# Tuning a minibinder against a DinB-like protein

The target is a DinB-like domain-containing protein from Bacillaceae. Its binding site combines a helical face bearing nonpolar and aromatic side chains with a short strand and several loops.

Target sequence: MDYMDYNEQVRQQLIKSVSSLSDEQLNTWVTEGNWTIAQVLEHLYLIETSIATMIAHTLTYGVSEPVEKKPIHLTIDRSKKVEAPDFARPSDRFFSRHELEEKLHQSRQRLREVAQQANEADLETKSFSHPIFGPLNLKQWVEFVGYHEQRHLLQIEEIKAHLS

Starting design, a helical minibinder of 76 residues: DEEEFEFDEEYFDRLMRRLFRLFRRNPDIRRLFNEVMTGGYSYEEAREIFAAFVRNEEELELLMEIHRIMKYLLFH

A model of the two together, with the target as the first chain:
Amino acid sequence: MDYMDYNEQVRQQLIKSVSSLSDEQLNTWVTEGNWTIAQVLEHLYLIETSIATMIAHTLTYGVSEPVEKKPIHLTIDRSKKVEAPDFARPSDRFFSRHELEEKLHQSRQRLREVAQQANEADLETKSFSHPIFGPLNLKQWVEFVGYHEQRHLLQIEEIKAHLS
Amino acid sequence: DEEEFEFDEEYFDRLMRRLFRLFRRNPDIRRLFNEVMTGGYSYEEAREIFAAFVRNEEELELLMEIHRIMKYLLFH
């Protein structure tokens, strides 16, 4: 599945980026009102798991109705932020790096399974709405996970610059 | 003193199952959901639009919950 190559490259960079950090550093607030690195990692897990779940349901129950490809690479740009609703804020509990890496391994495994079981026609003709881009076909939803993760890798690098 | 909602994968799975059941019963709601999701509507505006189309409060709350979750998860 070559369309997941970027996802895998970003994941490797993400794990490398946090590999030298202690559990305490992962859970440290460096800027008031912003997430810790641990919270960013948990957010990545929640997004990937949610997208995998949505894709699975859309493969099974979605309609075949092709949609235009969208410029999902723009997701990397961090110049705009939307305030999180209270109901979906990341947990503030303490996470070890091992725990978070295991969660991220599990969510990636689910995304791979869903993508691998789908046929190419369904990936390109079934879609679900994105709140910014409108409907994305399921192939673009898989690719979106990588661009979204890249955005948050940049956020993690920014937090790391404040840890020292 | 803060109470934070932790997103539950099983909860989201149940919401998605209910959503696609609703779409199968009323395909016009699927199209409406797509329009509202990308329309830049406030919570109250989205609620008014959905309320004119669904049959009961349970369907309305389902659409509103998924709308809120998707906006939060994907705007970050």

On the target, the helical face runs from His43 to Tyr61, the strand holds Phe128 and Ser129, and the loops include those around Glu65, Ala88 and Pro131.

All structures and outcomes here are computed, not measured, and may not reflect real binding. Each candidate is made by editing the best binder so far, called the parent, and is compared with it.

## 1. Met16→Ser, Phe20→Thr and His76→Tyr

If Met16→Ser, Phe20→Thr and His76→Tyr are tested together, the candidate is expected to fall far behind the parent. In the parent, Met16 and Phe20 lie between the target's helical face and Phe128, while the backbone of His76 hydrogen-bonds to target Arg151 and His152. The candidate has no reliable placement on the target. Small polar side chains may leave a nonpolar patch uncovered, but the edits cannot be judged separately.

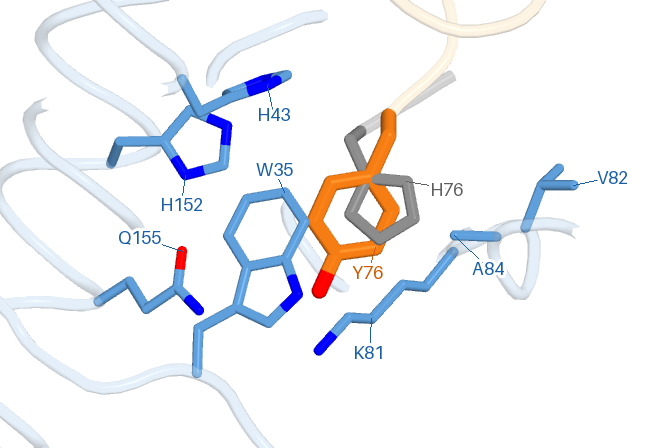
His76→Tyr, with the old side chain gray, the new one orange, and target residues including Trp35, Ala84 and His152 blue. Each close-up shows one of several predicted models, with close polar atoms joined by dashes; the description keeps to bonds found in a majority of the models.

## 2. Glu9→His, Leu74→Lys and Phe75→Ile

Built with Glu9→His, Leu74→Lys and Phe75→Ile, this candidate is predicted to be a much weaker binder than the parent. Glu9 originally forms a salt bridge with target Arg110, Leu74 nestles among target His130, Pro131, Trp141 and Phe144, and Phe75 meets the target's loops. How the edited binder sits is uncertain. Burying lysine's charge among aromatic rings is a plausible cost, although the other edits may contribute.

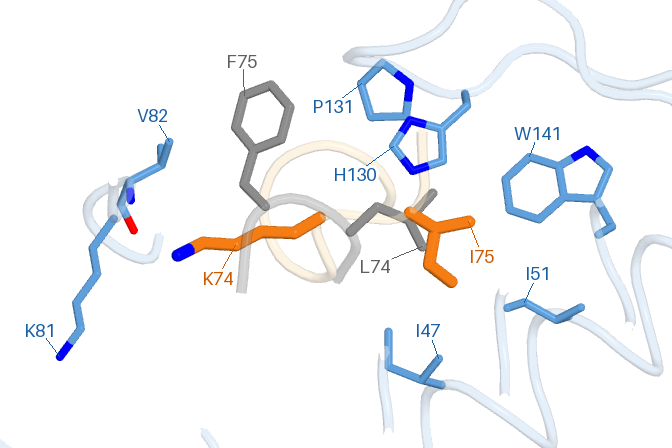
Leu74→Lys and Phe75→Ile, overlaid on the parent's pose, near target Val82, Pro131 and Trp141.

## 3. Glu4→Val, Glu9→Pro and Phe75→Leu

Carrying Glu4→Val, Glu9→Pro and Phe75→Leu, the binder is predicted to bind better than the parent. Glu4 sits close to target Asp92, another negative charge, whereas Val4 has no lasting contact, so a repulsion may be relieved. Pro9 gives up the salt bridge but still touches target Thr49, and proline is often tolerated near the start of a helix. Leu75 keeps phenylalanine's contacts with target Val82, Pro131 and Ile132. No edit can be credited alone, and all three pass into the new parent.

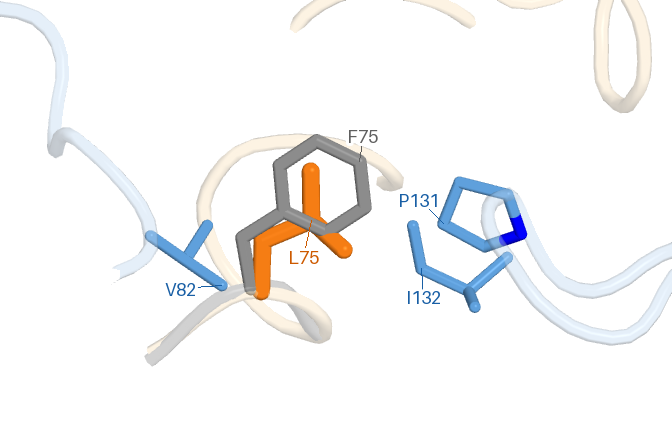
Phe75→Leu beside target Val82, Pro131 and Ile132.

## 4. Phe5→Leu, Arg30→Lys and Lys71→Phe

The combination of Phe5→Leu, Arg30→Lys and Lys71→Phe is predicted to lower affinity. Position 5 loses its contact with target Ala88. Arg30 rests on target Val63 and forms a salt bridge with Glu65 in the same loop, but Lys30 only grazes Val63, despite keeping the charge. Phe71 meets target Pro131 just as lysine does. Either loss could explain the decline.

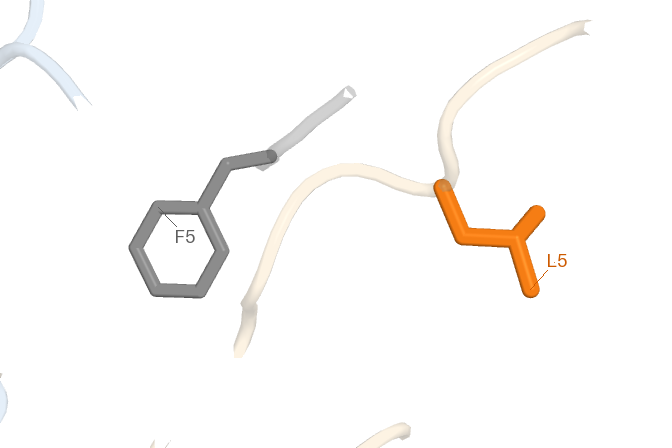
Phe5→Leu, with the parent overlaid on the new pose and no target residue near enough to draw.

## 5. Asp13→Leu, Leu19→Val and Leu74→Pro

Against the target, the candidate with Asp13→Leu, Leu19→Val and Leu74→Pro is computed to perform far worse than the parent. The edits remove Asp13, which hydrogen-bonds to target His57, shorten the side chain facing target Phe128, and replace the leucine beside target Trp141. No dependable bound arrangement emerges. Proline could both distort the binder's last helix and fill the pocket poorly, though its effect is not isolated.

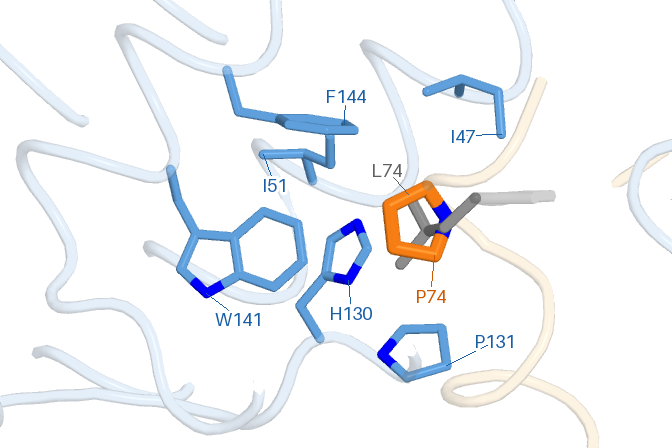
Leu74→Pro among target His130, Pro131, Trp141 and Phe144.

## 6. Arg24→Val, Tyr72→Met and His76→Val

With Arg24→Val, Tyr72→Met and His76→Val, the candidate is expected to come out behind the parent. Position 24 no longer holds target Tyr61, and position 72 trades target Pro85 for Phe87 while staying on Ala88. Val76 gains contact with target His43 and retains the backbone hydrogen bond to target Arg151, but loses the one to His152. The cost may be shared among these changes.

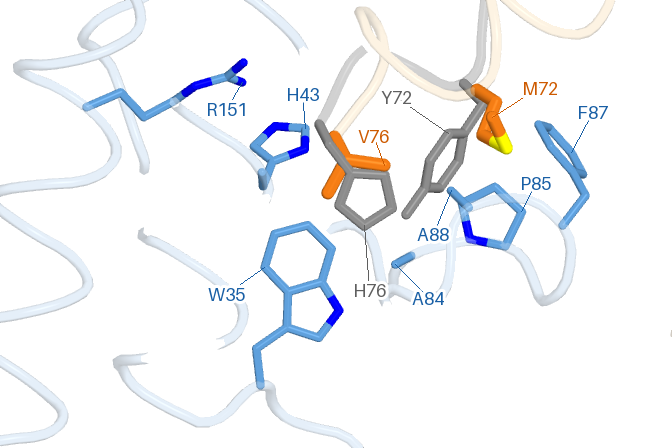
His76→Val and Tyr72→Met near target Trp35, His43, Phe87, Ala88 and Arg151.

## 7. Phe20→Asn

Made from the parent by Phe20→Asn alone, this candidate is predicted to be by far the weaker binder. The phenyl ring spans target His57, Thr58, Tyr61 and Phe128, while asparagine reaches only Tyr61. Binder Phe5 also slips off target Ala88. A small polar amide probably cannot replace the broad nonpolar surface that joins the target's helix and strand.

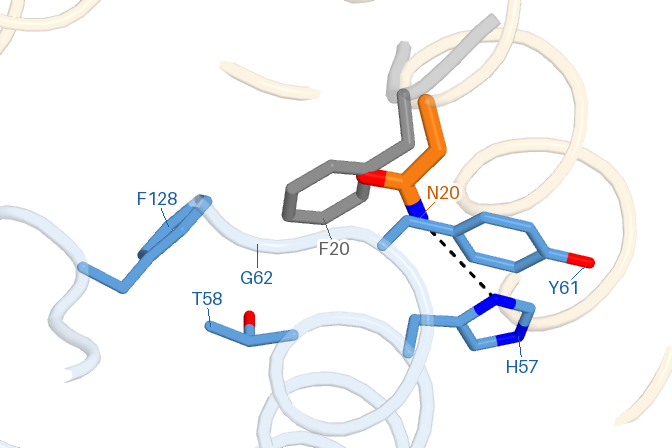
Phe20→Asn beside target His57, Thr58, Tyr61 and Phe128.

## 8. Phe20→Met

Carrying Phe20→Met, the binder is modelled as binding worse than the parent. Methionine preserves the contacts with target His57, Tyr61 and Phe128 but misses Thr58. The penalty is smaller than with asparagine, suggesting that nonpolar bulk does part of the job and that a flat, rigid ring fits better still.

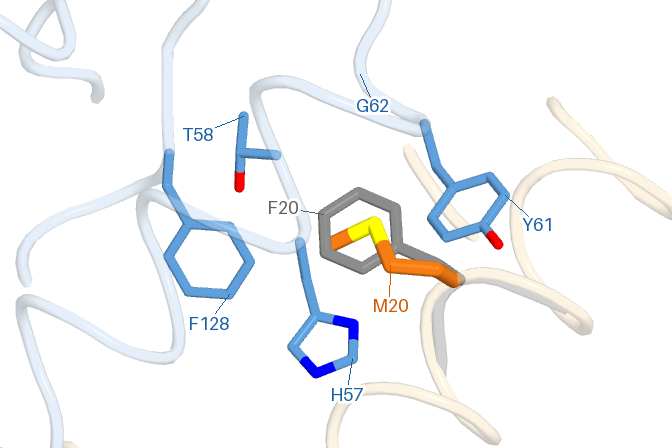
Phe20→Met beside target His57, Thr58, Tyr61 and Phe128.

## 9. Arg30→Trp

Arg30→Trp is classed by the prediction as affinity-lowering. The packing against target Val63 and the salt bridge to Glu65 give way to glancing contacts with target Glu65 and Ser127. Binder Tyr72 also leaves target Pro85. Since lysine fails to keep the salt bridge too, this position seems to need arginine's reach as well as its charge.

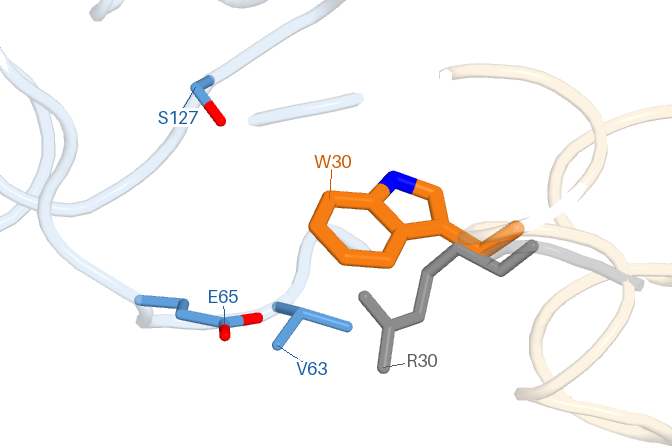
Arg30→Trp near target Val63, Glu65 and Ser127.

## 10. Lys71→Leu, Leu73→Ala and Leu75→Ile

The candidate with Lys71→Leu, Leu73→Ala and Leu75→Ile is predicted to perform worse against the target than the parent. Position 71 loosens on target Pro131, and Ala73 only brushes target Ile47, where leucine sits snugly. Ile75 loses Pro131 but adds a backbone hydrogen bond to target Arg151, and binder His76 gains hydrogen bonds to target Val82 and Ala84. The new polar contacts apparently do not repay the lost packing.

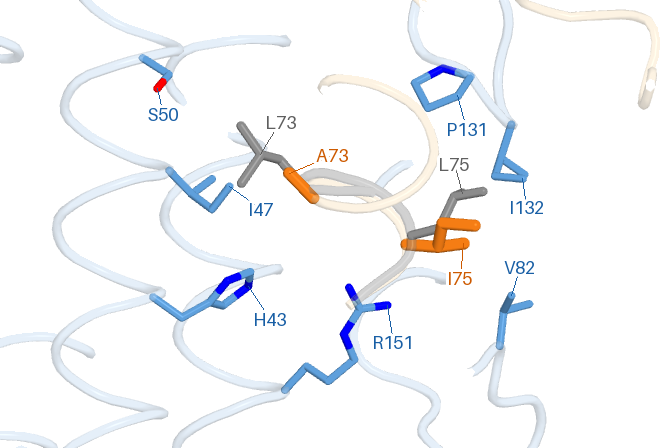
Leu75→Ile and Leu73→Ala near target Ile47, Val82, Pro131 and Arg151.

## 11. Arg30→Ile, Phe33→Trp and Met37→Phe

Tested together, Arg30→Ile, Phe33→Trp and Met37→Phe are expected to leave the candidate behind the parent. Trp33 stays on target Phe128, and Phe37 adds target His130 to methionine's contacts with Ser129 and Pro131. Ile30, however, lets go of target Val63 and Glu65. That loss fits the earlier results at position 30, although the larger rings may carry costs of their own.

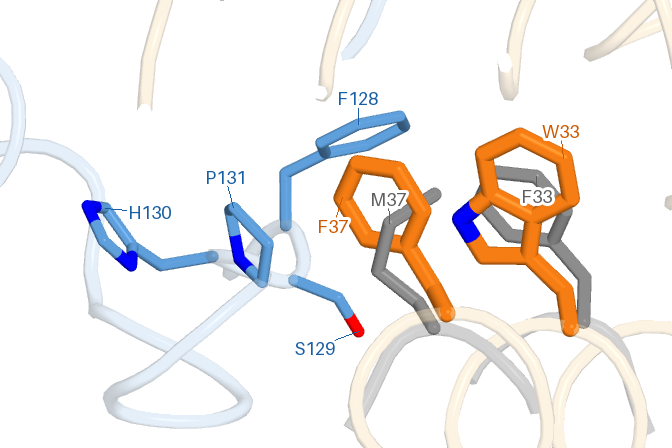
Met37→Phe and Phe33→Trp along target Phe128, Ser129, His130 and Pro131.

## 12. Met37→Ala

The Met37→Ala candidate is predicted to be neither stronger nor weaker than the parent. Methionine lies against target Ser129 and Pro131, which alanine scarcely reaches, and binder His76 loses target Ala84. These contacts seem to contribute little, a reminder that touching the target does not make a side chain essential. The edit is not kept.

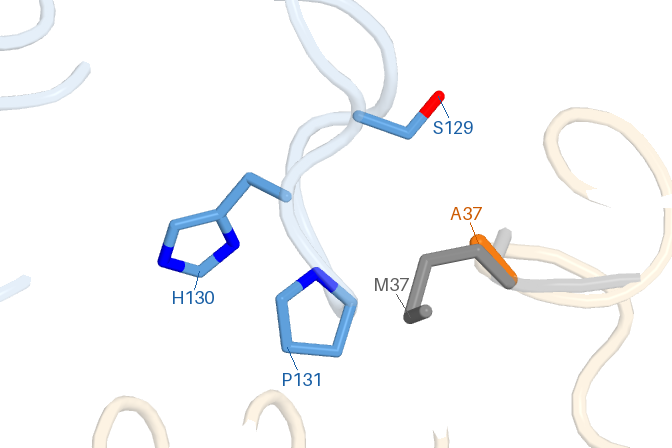
Met37→Ala beside target Ser129, His130 and Pro131.

## 13. Val4→Ile, Phe7→Trp and Leu74→Tyr

Carrying Val4→Ile, Phe7→Trp and Leu74→Tyr, the binder is computed to bind less well than the parent. Ile4 grazes target Phe87, and Trp7 adds target Ser50 while keeping Leu46. Tyr74 retains target Pro131 and Trp141 but exchanges His130 and Phe144 for Ile47 and Ile51. A larger, hydroxyl-bearing ring may suit this pocket less well than leucine, but the accompanying edits leave that open.

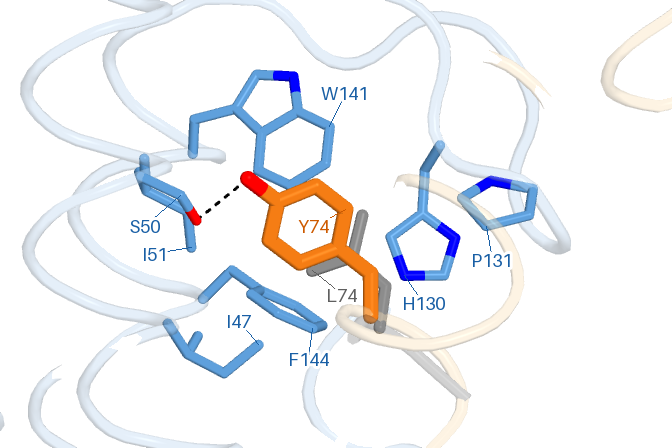
Leu74→Tyr among target Ile47, Ile51, Pro131, Trp141 and Phe144.

## 14. Tyr11→Lys

Tyr11→Lys is predicted to be affinity-enhancing. Neither side chain, in the binder's first helix, makes a persistent contact with the target. Elsewhere, binder Phe7 gains target Ser50, while binder Arg24, Tyr72 and His76 lose their packing on target Tyr61, Pro85 and Ala84, respectively. These contacts do not explain the gain. Lysine might complement the binder's acidic amino terminus, but that is conjecture. This candidate becomes the parent.

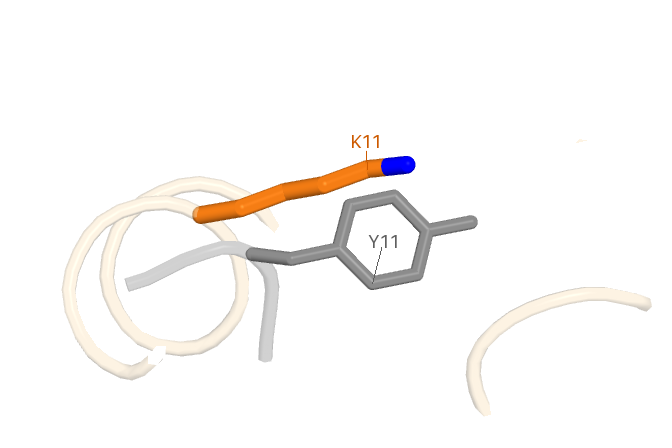
Tyr11→Lys, with no target residue near enough to draw.

## 15. Arg24→Gln

Against the target, the Arg24→Gln candidate is modelled as performing on par with the parent. Arginine, in the first helix, only skims target Tyr61 in this parent, and glutamine does the same. With no salt bridge to the target at stake, the charge appears dispensable. The parent stays unchanged.

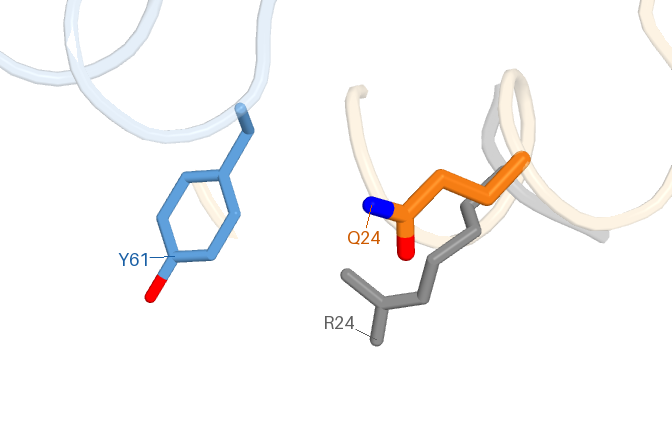
Arg24→Gln beside target Tyr61.

## 16. Arg17→Glu

If Arg17→Glu is tested, it is expected to come out level with the parent. Arginine lies against target His57, which glutamate touches only lightly. Binder Arg24 regains target Tyr61, while binder Met70 leaves target Phe128 and binder Leu75 and His76 leave target Pro85. Tolerance of a charge reversal suggests that position 17 contributes little, and the edit is not carried forward.

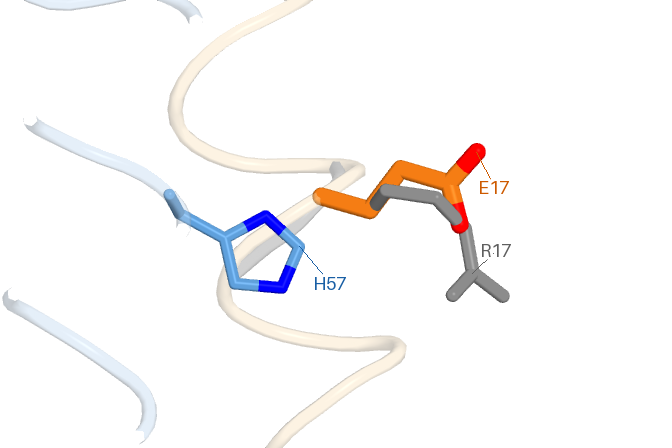
Arg17→Glu beside target His57.

## The resulting design and what the target wants

The best design is candidate 14, which carries Glu4→Val, Glu9→Pro, Tyr11→Lys and Phe75→Leu. It is predicted to bind far better than the starting design, with a confidently modelled interface. In this final model, binder Val4 does rest on target Arg89 and Ser91, and the neighbouring binder backbone hydrogen-bonds to Arg89.

Final sequence: DEEVFEFDPEKFDRLMRRLFRLFRRNPDIRRLFNEVMTGGYSYEEAREIFAAFVRNEEELELLMEIHRIMKYLLLH

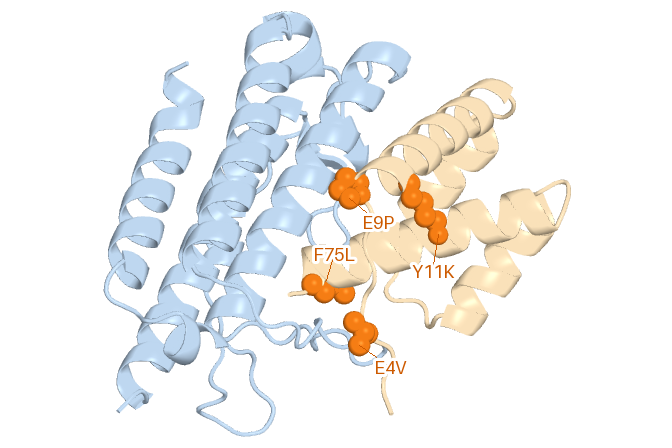
The final complex, with the target pale blue, the binder pale orange and the side chains that differ from the start as orange spheres.

The predictions most clearly favor phenylalanine at binder position 20, between the target's helical face and Phe128, and arginine at position 30, paired with target Glu65. Single edits support both choices. Combined edits point more tentatively to leucines at binder positions 73, 74 and 75, covering target Ile47, Trp141 and Pro131, and to keeping Met16 and His76. They also favor an uncharged residue at position 4, where glutamate would face target Asp92. Lysine at position 11 helps without direct contact, while positions 17, 24 and 37 tolerate the single edits tried.

The predictions argue against small polar side chains at position 20 and against giving up the salt bridge at position 30. With less certainty, they also discourage shrinking Leu73 or placing a charge, a proline or a bulky polar ring at position 74.